Nanobody substitutions against a RelE/ParE family toxin

The binder covers a strand near the N-terminus of its target and the helical surface beside it, where hydrophobic side chains lie next to charged ones. The target is a type II toxin-antitoxin system RelE/ParE family toxin from Gammaproteobacteria, and the binder is a nanobody. All structures and outcomes here come from scoring computer-built interfaces, and none is measured.

Target sequence: MPQAWTAVYHSDVFNDLQTIGKINAARVLKVIESSLIPDPLTGGVSAGPALPGCYLFKIDDYHILYQLDVNHAEVYVLAIRQETGLSGCGSQKAKTHREVGQ

Starting nanobody: DVQLVESGGGLVQPGGSLRLSCAASGFTFSDYNMGWFRQAPGKEREFIGAITLTLLSTFYAVSEKGRFTISRDNSKNTLYLQMNSLRPEDTAVYYCAAAKDIGLDDEEADYWGQGTLVTVSS

Backbone model:
């Protein structure tokens, strides 16, 4: 079997999931596992020049910020934010924790 | 008669490694998300990491900084925690937990183990 991708979630995502609430968090995680993880190379778009090496995947009103570790087939999820609350805060956390294991 | 039984704890020198196991019985293991927590003396219990029932998602606390790896084997009803580069600050009782819902804190767990002591000391 070809190696499947898995997701590893940055610790700050724990707070993001609490903020959006349990029902929405469970739904978002299920979509990440069913839609993003199976084909992460085509699933999202660049997060732009302010967040180099990061990608965005949209689920309803939520954006998933992530990086890819192709060598380990891992999706490194950095943030989960509702669209109306994206200003400023997510970019600082992403820059601080964008590298897994550092 | 749900049981989660942790094992593999002990005394280890700084820089060493341990592999903890959590054997589960009394429920359908593959229907539960599984996690590790720890509690040092005089401190609140803290989340270490979790793996979802689908095996597709893992979560890790900032404090472990890439030193720990969580895995599970549904055929053996067992959760694992591989801990490398251990430090004295990792000294704690380590608990496994099971939850039907995706919860990443101790308020979401349906079942808890009794814990296994890890002491990191020279």
């Amino acid at each position: 079997m070809p190696q499947a991708w898995t997701a590893v979630y940055h610790s700050d995502v724990f707070n993001d999931l609490q903020t959006i609430g349990k029902i929405n968090a469970a739904r978002v995680l299920k979509v990440i596992e069913s839609s993003l993880i199976p084909d992460p190379l085509t699933g999202g778009v660049s997060a732009g020049p302010a967040l180099p090496g990061c990608y965005l995947f949209k689920i309803d009103d939520y954006h998933i910020l992530y990086q890819l570790d192709v060598n380990h087939a891992e999706v490194y999820v950095l943030a989960i934010r509702q669209e109306t609350g994206l200003s400023g805060c997510g970019s600082q956390k992403a820059k601080t924790h964008r590298e897994v294991g550092q | 008669d749900v049981q989660l039984v942790e094992s593999g704890g002990g005394l280890v020198q700084p820089g060493g490694s341990l592999r903890l196991s959590c054997a589960a019985s009394g429920f359908t293991f593959s229907d539960y998300n599984m996690g590790w927590f720890r509690q040092a003396p005089g401190k609140e219990r803290e989340f270490i990491g979790a793996i979802t029932l689908t095996l597709l998602s893992t979560f890790y606390a900032v404090s472990e900084k890439g030193r720990f790896t969580i895995s599970r084997d549904n055929s053996k009803n067992t959760l694992y925690l591989q801990m490398n580069s251990l430090r004295p600050e990792d000294t704690a009782v380590y608990y496994c937990a099971a939850a039907k819902d995706i919860g990443l804190d101790d308020e979401e767990a349906d079942y808890w183990g009794q814990g296994t002591l890890v002491t990191v000391s020279s």

Numbering runs sequentially along each chain rather than following an antibody scheme. The nanobody's CDR2 pairs its backbone with target A7 and Y9 and surrounds target E33 with hydroxyl groups, while CDR3 reaches target F14, K22 and L29. Every substitution is in the nanobody, and each mutant is made from and compared with the template, meaning the best design so far.

1. L56F and L104A alter two leucines. L56 forms a backbone hydrogen bond with target A7 and rests against target E33 and I37, while L104 touches target F14. The mutant is far inferior by the score, and the starting design remains the template. No reliable bound structure emerges, so crowding at 56 and lost hydrophobic contact at 104 are both possible causes.

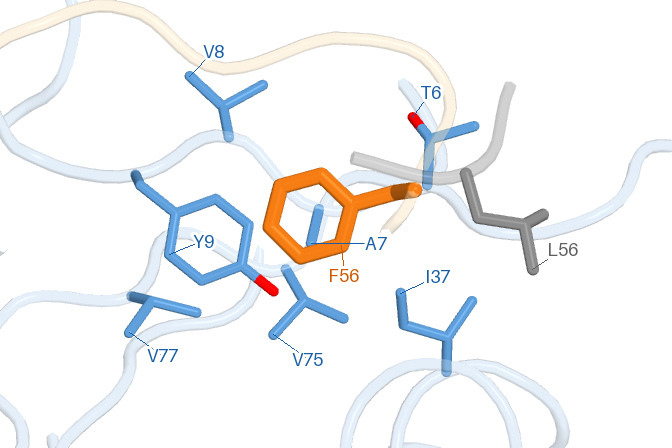
L56F near target A7, Y9 and I37, with the old side chain gray, the new one orange and target residues blue. Here and below, any dashes link polar atoms that lie close in one sampled model; the text follows the consensus of the predictions, so the two can differ.

2. T58K changes a residue whose backbone pairs with target A7 and Y9, and L104F enlarges the side chain on target F14. The pair is predicted to strengthen binding and enters the template. K58 keeps the backbone bonds, which need no particular side chain, but F104 only grazes F14. These contacts do not explain the gain or assign it to either substitution.

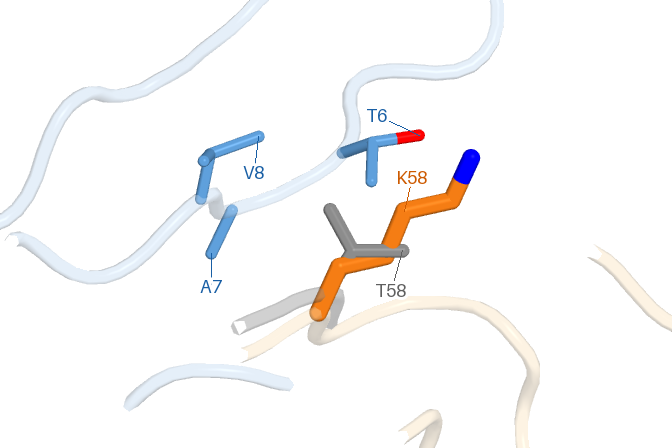
T58K beside target T6, A7 and V8.

3. F59L removes a CDR2 ring that now lies against target Y9, L17 and L29. This is predicted to weaken binding greatly, and the template stands. The mutant cannot be placed with confidence. Leucine is still hydrophobic, so this patch probably needs the size or flat face of phenylalanine.

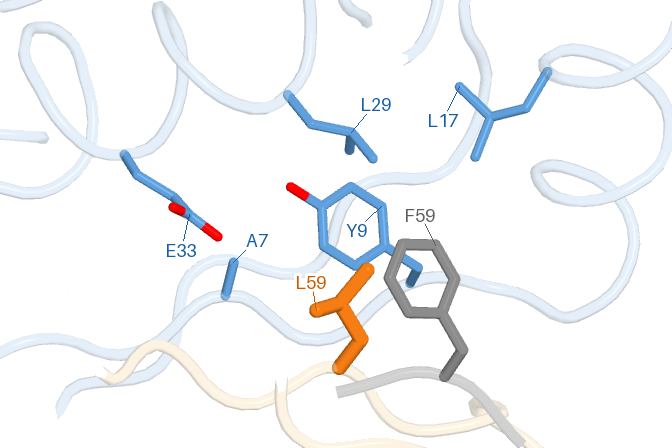
F59L among target Y9, L17 and L29.

4. L56F, now alone, replaces the leucine that pairs with target A7 and touches target E33 and I37. By the score, the result is far inferior, and its position on the target is uncertain. This substitution is therefore harmful even without L104A, perhaps because a rigid ring fits poorly beside the paired strands.

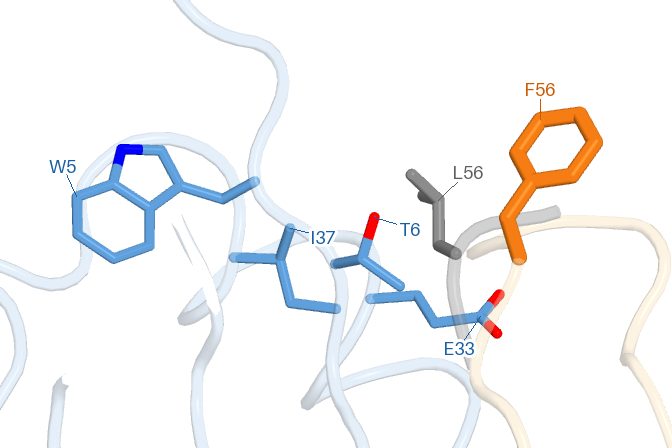
L56F near target W5, T6, E33 and I37.

5. L55D puts a charge on a CDR2 residue that brushes target T6, and F59V shrinks the side chain covering target Y9, L17 and L29. Together they are predicted to weaken binding sharply. No dependable complex is obtained. Losing the ring could suffice, as mutant 3 suggests, so the effect of D55 remains unknown.

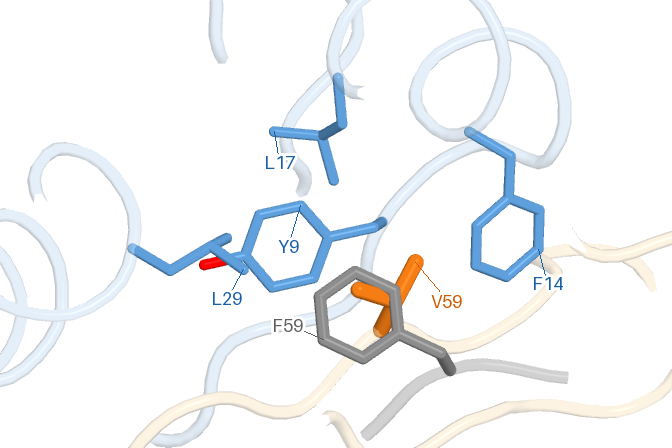
F59V facing target Y9, F14, L17 and L29.

6. T52N and T54H replace two CDR2 threonines that both hydrogen-bond to target E33. The mutant is far inferior by the score and has no clear binding geometry. Asparagine and histidine can donate hydrogen bonds too, but their donors sit farther from the backbone and may miss the carboxylate.

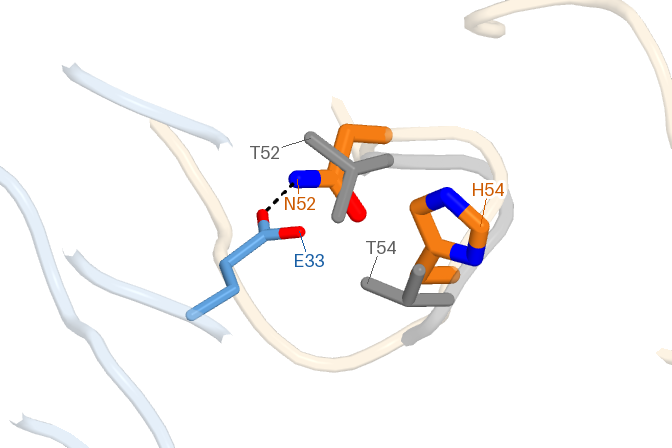
T52N and T54H around target E33.

7. S57Y enlarges a CDR2 serine that hydrogen-bonds to target Y9 and E33 and nestles against Y9. It is predicted to weaken binding greatly, leaving no trustworthy contacts to inspect. Tyrosine retains a hydroxyl but carries it beyond a ring, probably too far out to bridge the same partners.

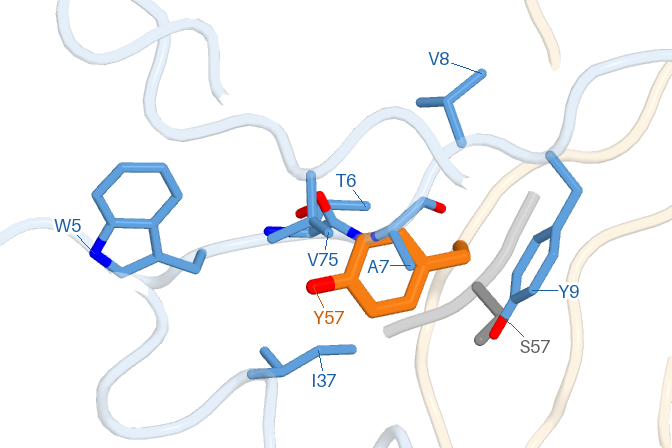
S57Y near target A7, V8, Y9 and I37.

8. L56E puts an acid in place of the leucine that pairs with target A7 and leans on target E33 and I37. This mutant is far inferior by the score. Its placement is unresolved, but repulsion from E33 and the loss of a nonpolar contact are plausible reasons.

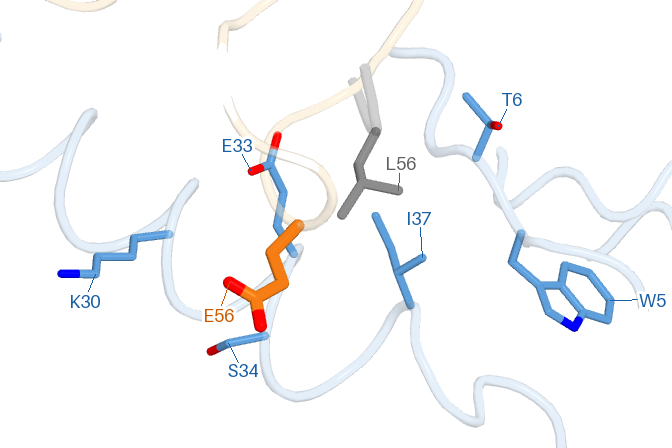
L56E near target K30, E33 and I37.

9. L53D changes a CDR2 residue with no stable target contact, and E108D shortens the CDR3 acid that forms a salt bridge with target K22. The mutant is superior by the score and becomes the template. D108 keeps the bridge, D53 has no consistent partner, and binder F59 loses its contact with target L17. The contacts leave the gain unexplained, and neither substitution can be credited alone.

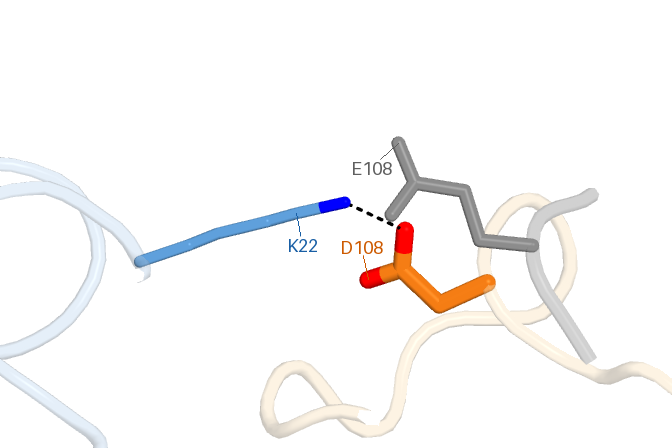
E108D beside target K22.

10. S57R replaces the serine bonded to target Y9 and E33, while I102G removes a CDR3 side chain resting on target L29. The combination is predicted to weaken binding severely and gives no convincing complex. Arginine could in principle pair with E33 but may be too long for this site, and glycine gives up hydrophobic surface.

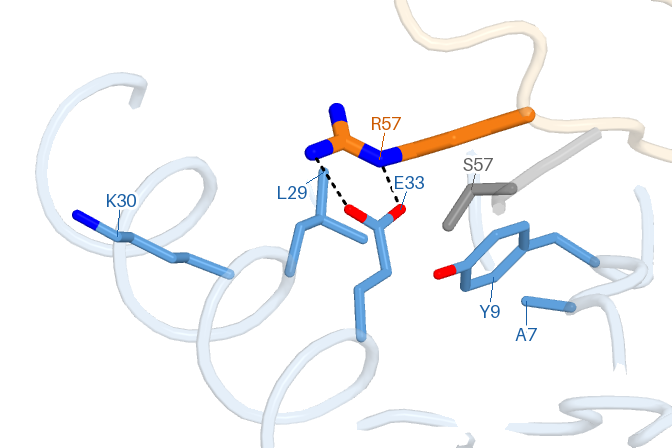
S57R among target Y9, L29, K30 and E33.

11. T52N alone exchanges one of the threonines that hydrogen-bond to target E33. It is far inferior by the score, again without a reliable bound arrangement. Keeping binder T54 is thus not enough, and position 52 seems to need the reach and shape of threonine as well as its polarity.

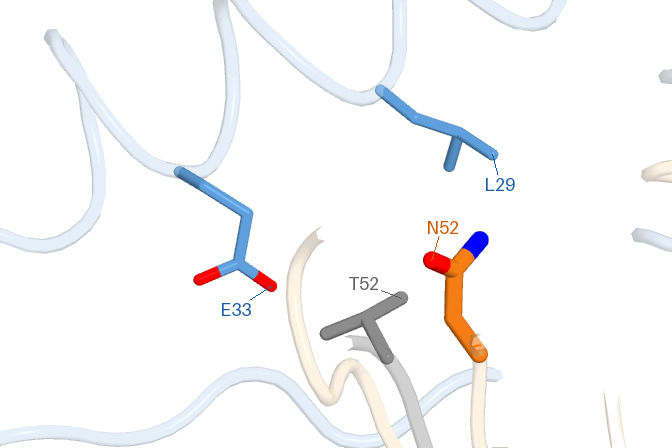
T52N near target L29 and E33.

12. D53Q neutralizes a residue without a regular partner, and L56R replaces the leucine that pairs with target A7 and touches target E33. The mutant is inferior by the score, so the template is retained. R56 preserves both contacts and Q53 stays free, but binder S57 loses its hydrogen bond to target Y9, which may account for the drop. Arginine appears less disruptive here than phenylalanine or glutamate, possibly because it is both flexible and opposite in charge to E33, although D53Q clouds the comparison.

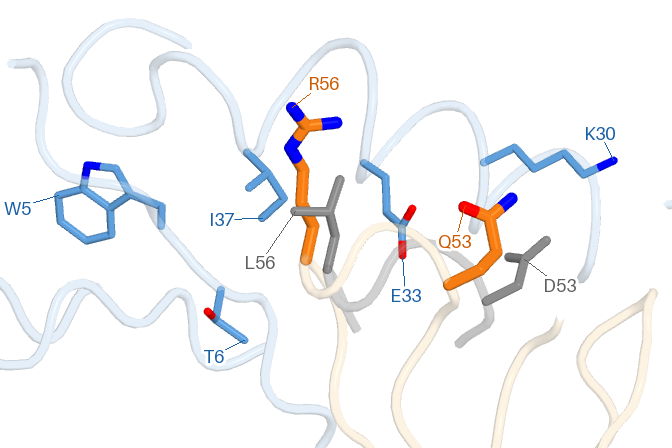
L56R and D53Q near target K30, E33 and I37.

13. S57H puts an imidazole ring where serine links target Y9 and E33. The substitution is predicted to weaken binding greatly, and the nanobody finds no well-defined position. As with tyrosine and arginine, the ability to hydrogen-bond apparently does not make up for added bulk.

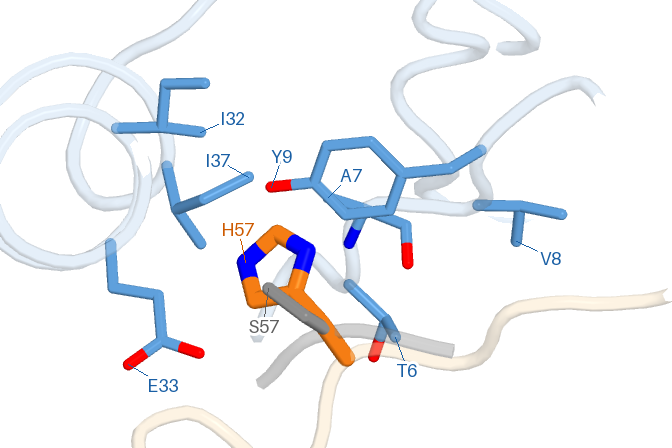
S57H near target A7, Y9, E33 and I37.

14. L55G removes the CDR2 side chain at a position that only skims target T6. The mutant is superior by the score and is the new template. G55 remains marginally in touch with T6, while binder F59 regains target L17. Glycine allows backbone angles that are costly for leucine, so it may help the loop settle.

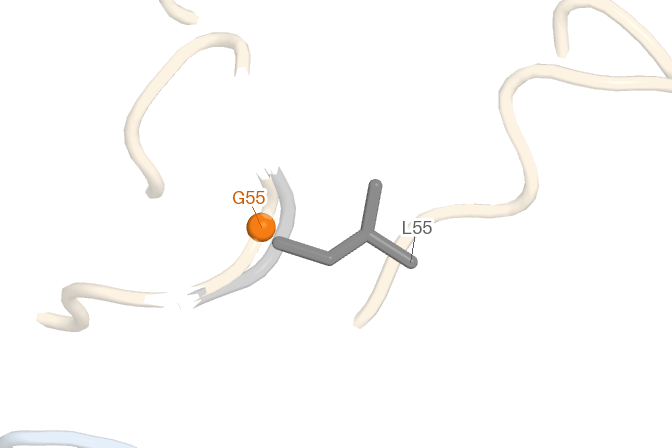
L55G, with no target residue near enough to draw.

15. S57L trades the hydroxyl bonded to target Y9 and E33 for a larger, nonpolar group. By the score this is far inferior, and no credible complex results. Leucine cannot make either hydrogen bond, and the pattern across all the replacements at 57 suggests that space is also tight.

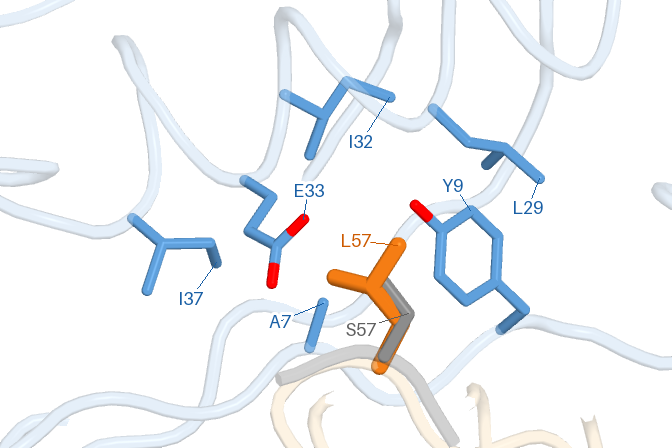
S57L among target Y9, L29, I32 and E33.

16. A109Y enlarges a CDR3 alanine that has no lasting contact with the target. It is predicted to strengthen binding and is carried into the template. Y109 has no such contact either, so the interface offers no direct explanation, though an effect on the shape of CDR3 is conceivable.

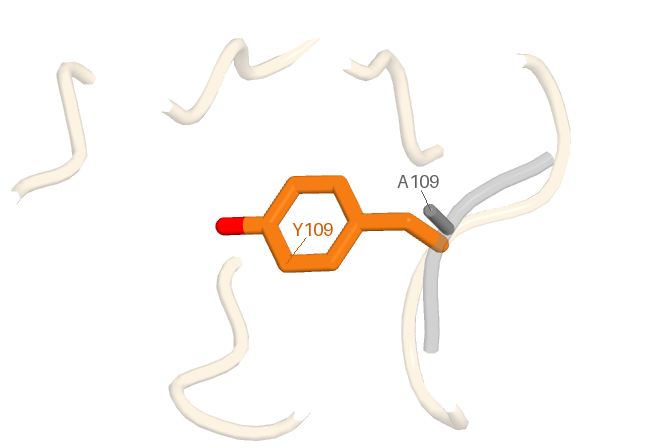
A109Y, with no target residue in drawing range.

17. D53R reverses the charge of a residue that, in this template, forms a salt bridge with target K30 while lying near the like-charged target E33. The mutant is about level by the score, and D53 stays. R53 makes no persistent contact. Losing an attraction and a repulsion together may roughly cancel out.

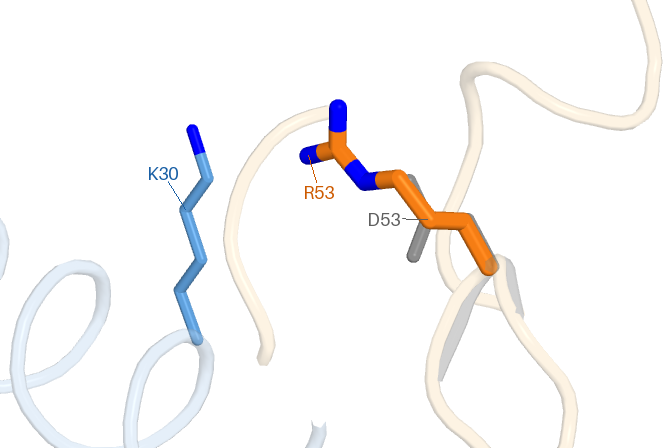
D53R beside target K30.

18. T52P replaces a threonine bonded to target E33, and I102V trims a side chain now only lightly touching target L29. The pair is predicted to weaken binding greatly and is not kept. P52 scarcely reaches E33, V102 still grazes L29, and binder S57 loses its hydrogen bond to target Y9. Proline, which has no hydrogen-bond donor and constrains the backbone, is the likelier cause, although it is not tested alone.

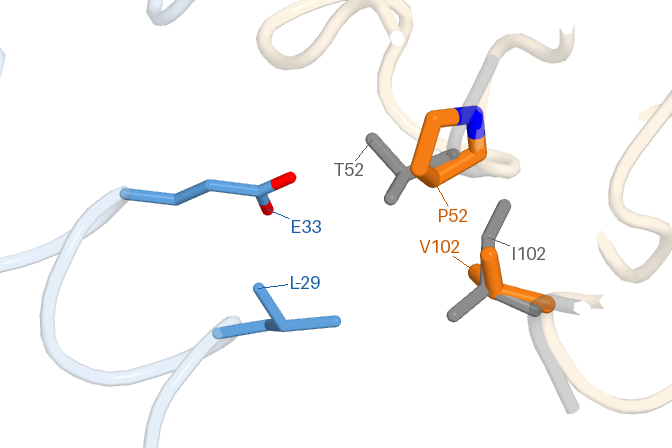
T52P and I102V near target L29 and E33.

19. D106T and E107S neutralize two CDR3 acids, neither of which steadily engages the target. Predicted binding is essentially unchanged, and the template stays. The new side chains also lack regular partners, which suggests that these charges matter little to the interface.

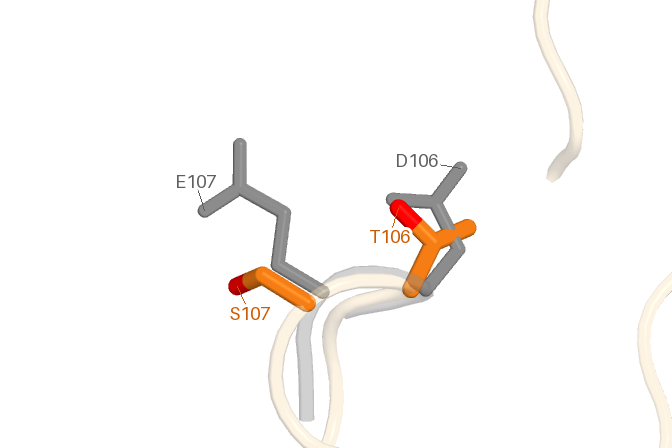
D106T and E107S, with no target residue close enough to show.

The best design overall is mutant 16, which carries L53D, L55G, T58K, L104F, E108D and A109Y. It is far superior to the start by the score, and its interface is modelled with confidence.

Final nanobody: DVQLVESGGGLVQPGGSLRLSCAASGFTFSDYNMGWFRQAPGKEREFIGAITDTGLSKFYAVSEKGRFTISRDNSKNTLYLQMNSLRPEDTAVYYCAAAKDIGFDDEDYDYWGQGTLVTVSS

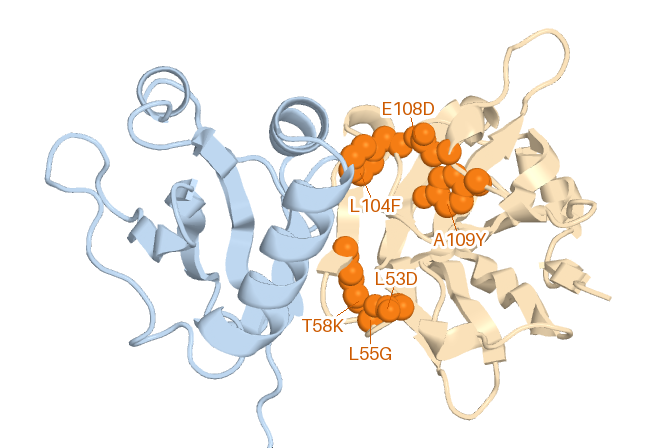
The whole final complex, with the target pale blue, the binder pale orange and the side chains that differ from the start as orange spheres.

Against this target, the predictions favor a CDR2 that pairs with the target strand at A7 and Y9 through the backbone of positions 56 and 58, and that offers short hydroxyl side chains to target E33 from T52, T54 and S57. Serine at 57 also bonds to target Y9, and every mutant with something larger there fares far worse. Leucine is the best residue tried at 56, whereas 58 accepts threonine or lysine.

The hydrophobic patch favors aromatic partners. In the final model, binder F59 lies against target Y9, F14, L17 and L29, and binder F104 against target F14 and L17. From the framework, F47 meets target F14 and Y60 meets target V8. Around this core, the favored design has an acid at 108 for target K22, glycine at 55 and tyrosine at 109, the last two for reasons that remain uncertain. Binder positions 53, 106 and 107 tolerate changes of charge.

The predictions argue against adding bulk at 57, shrinking the ring at 59, replacing the threonine at 52, and putting phenylalanine or an acid at 56.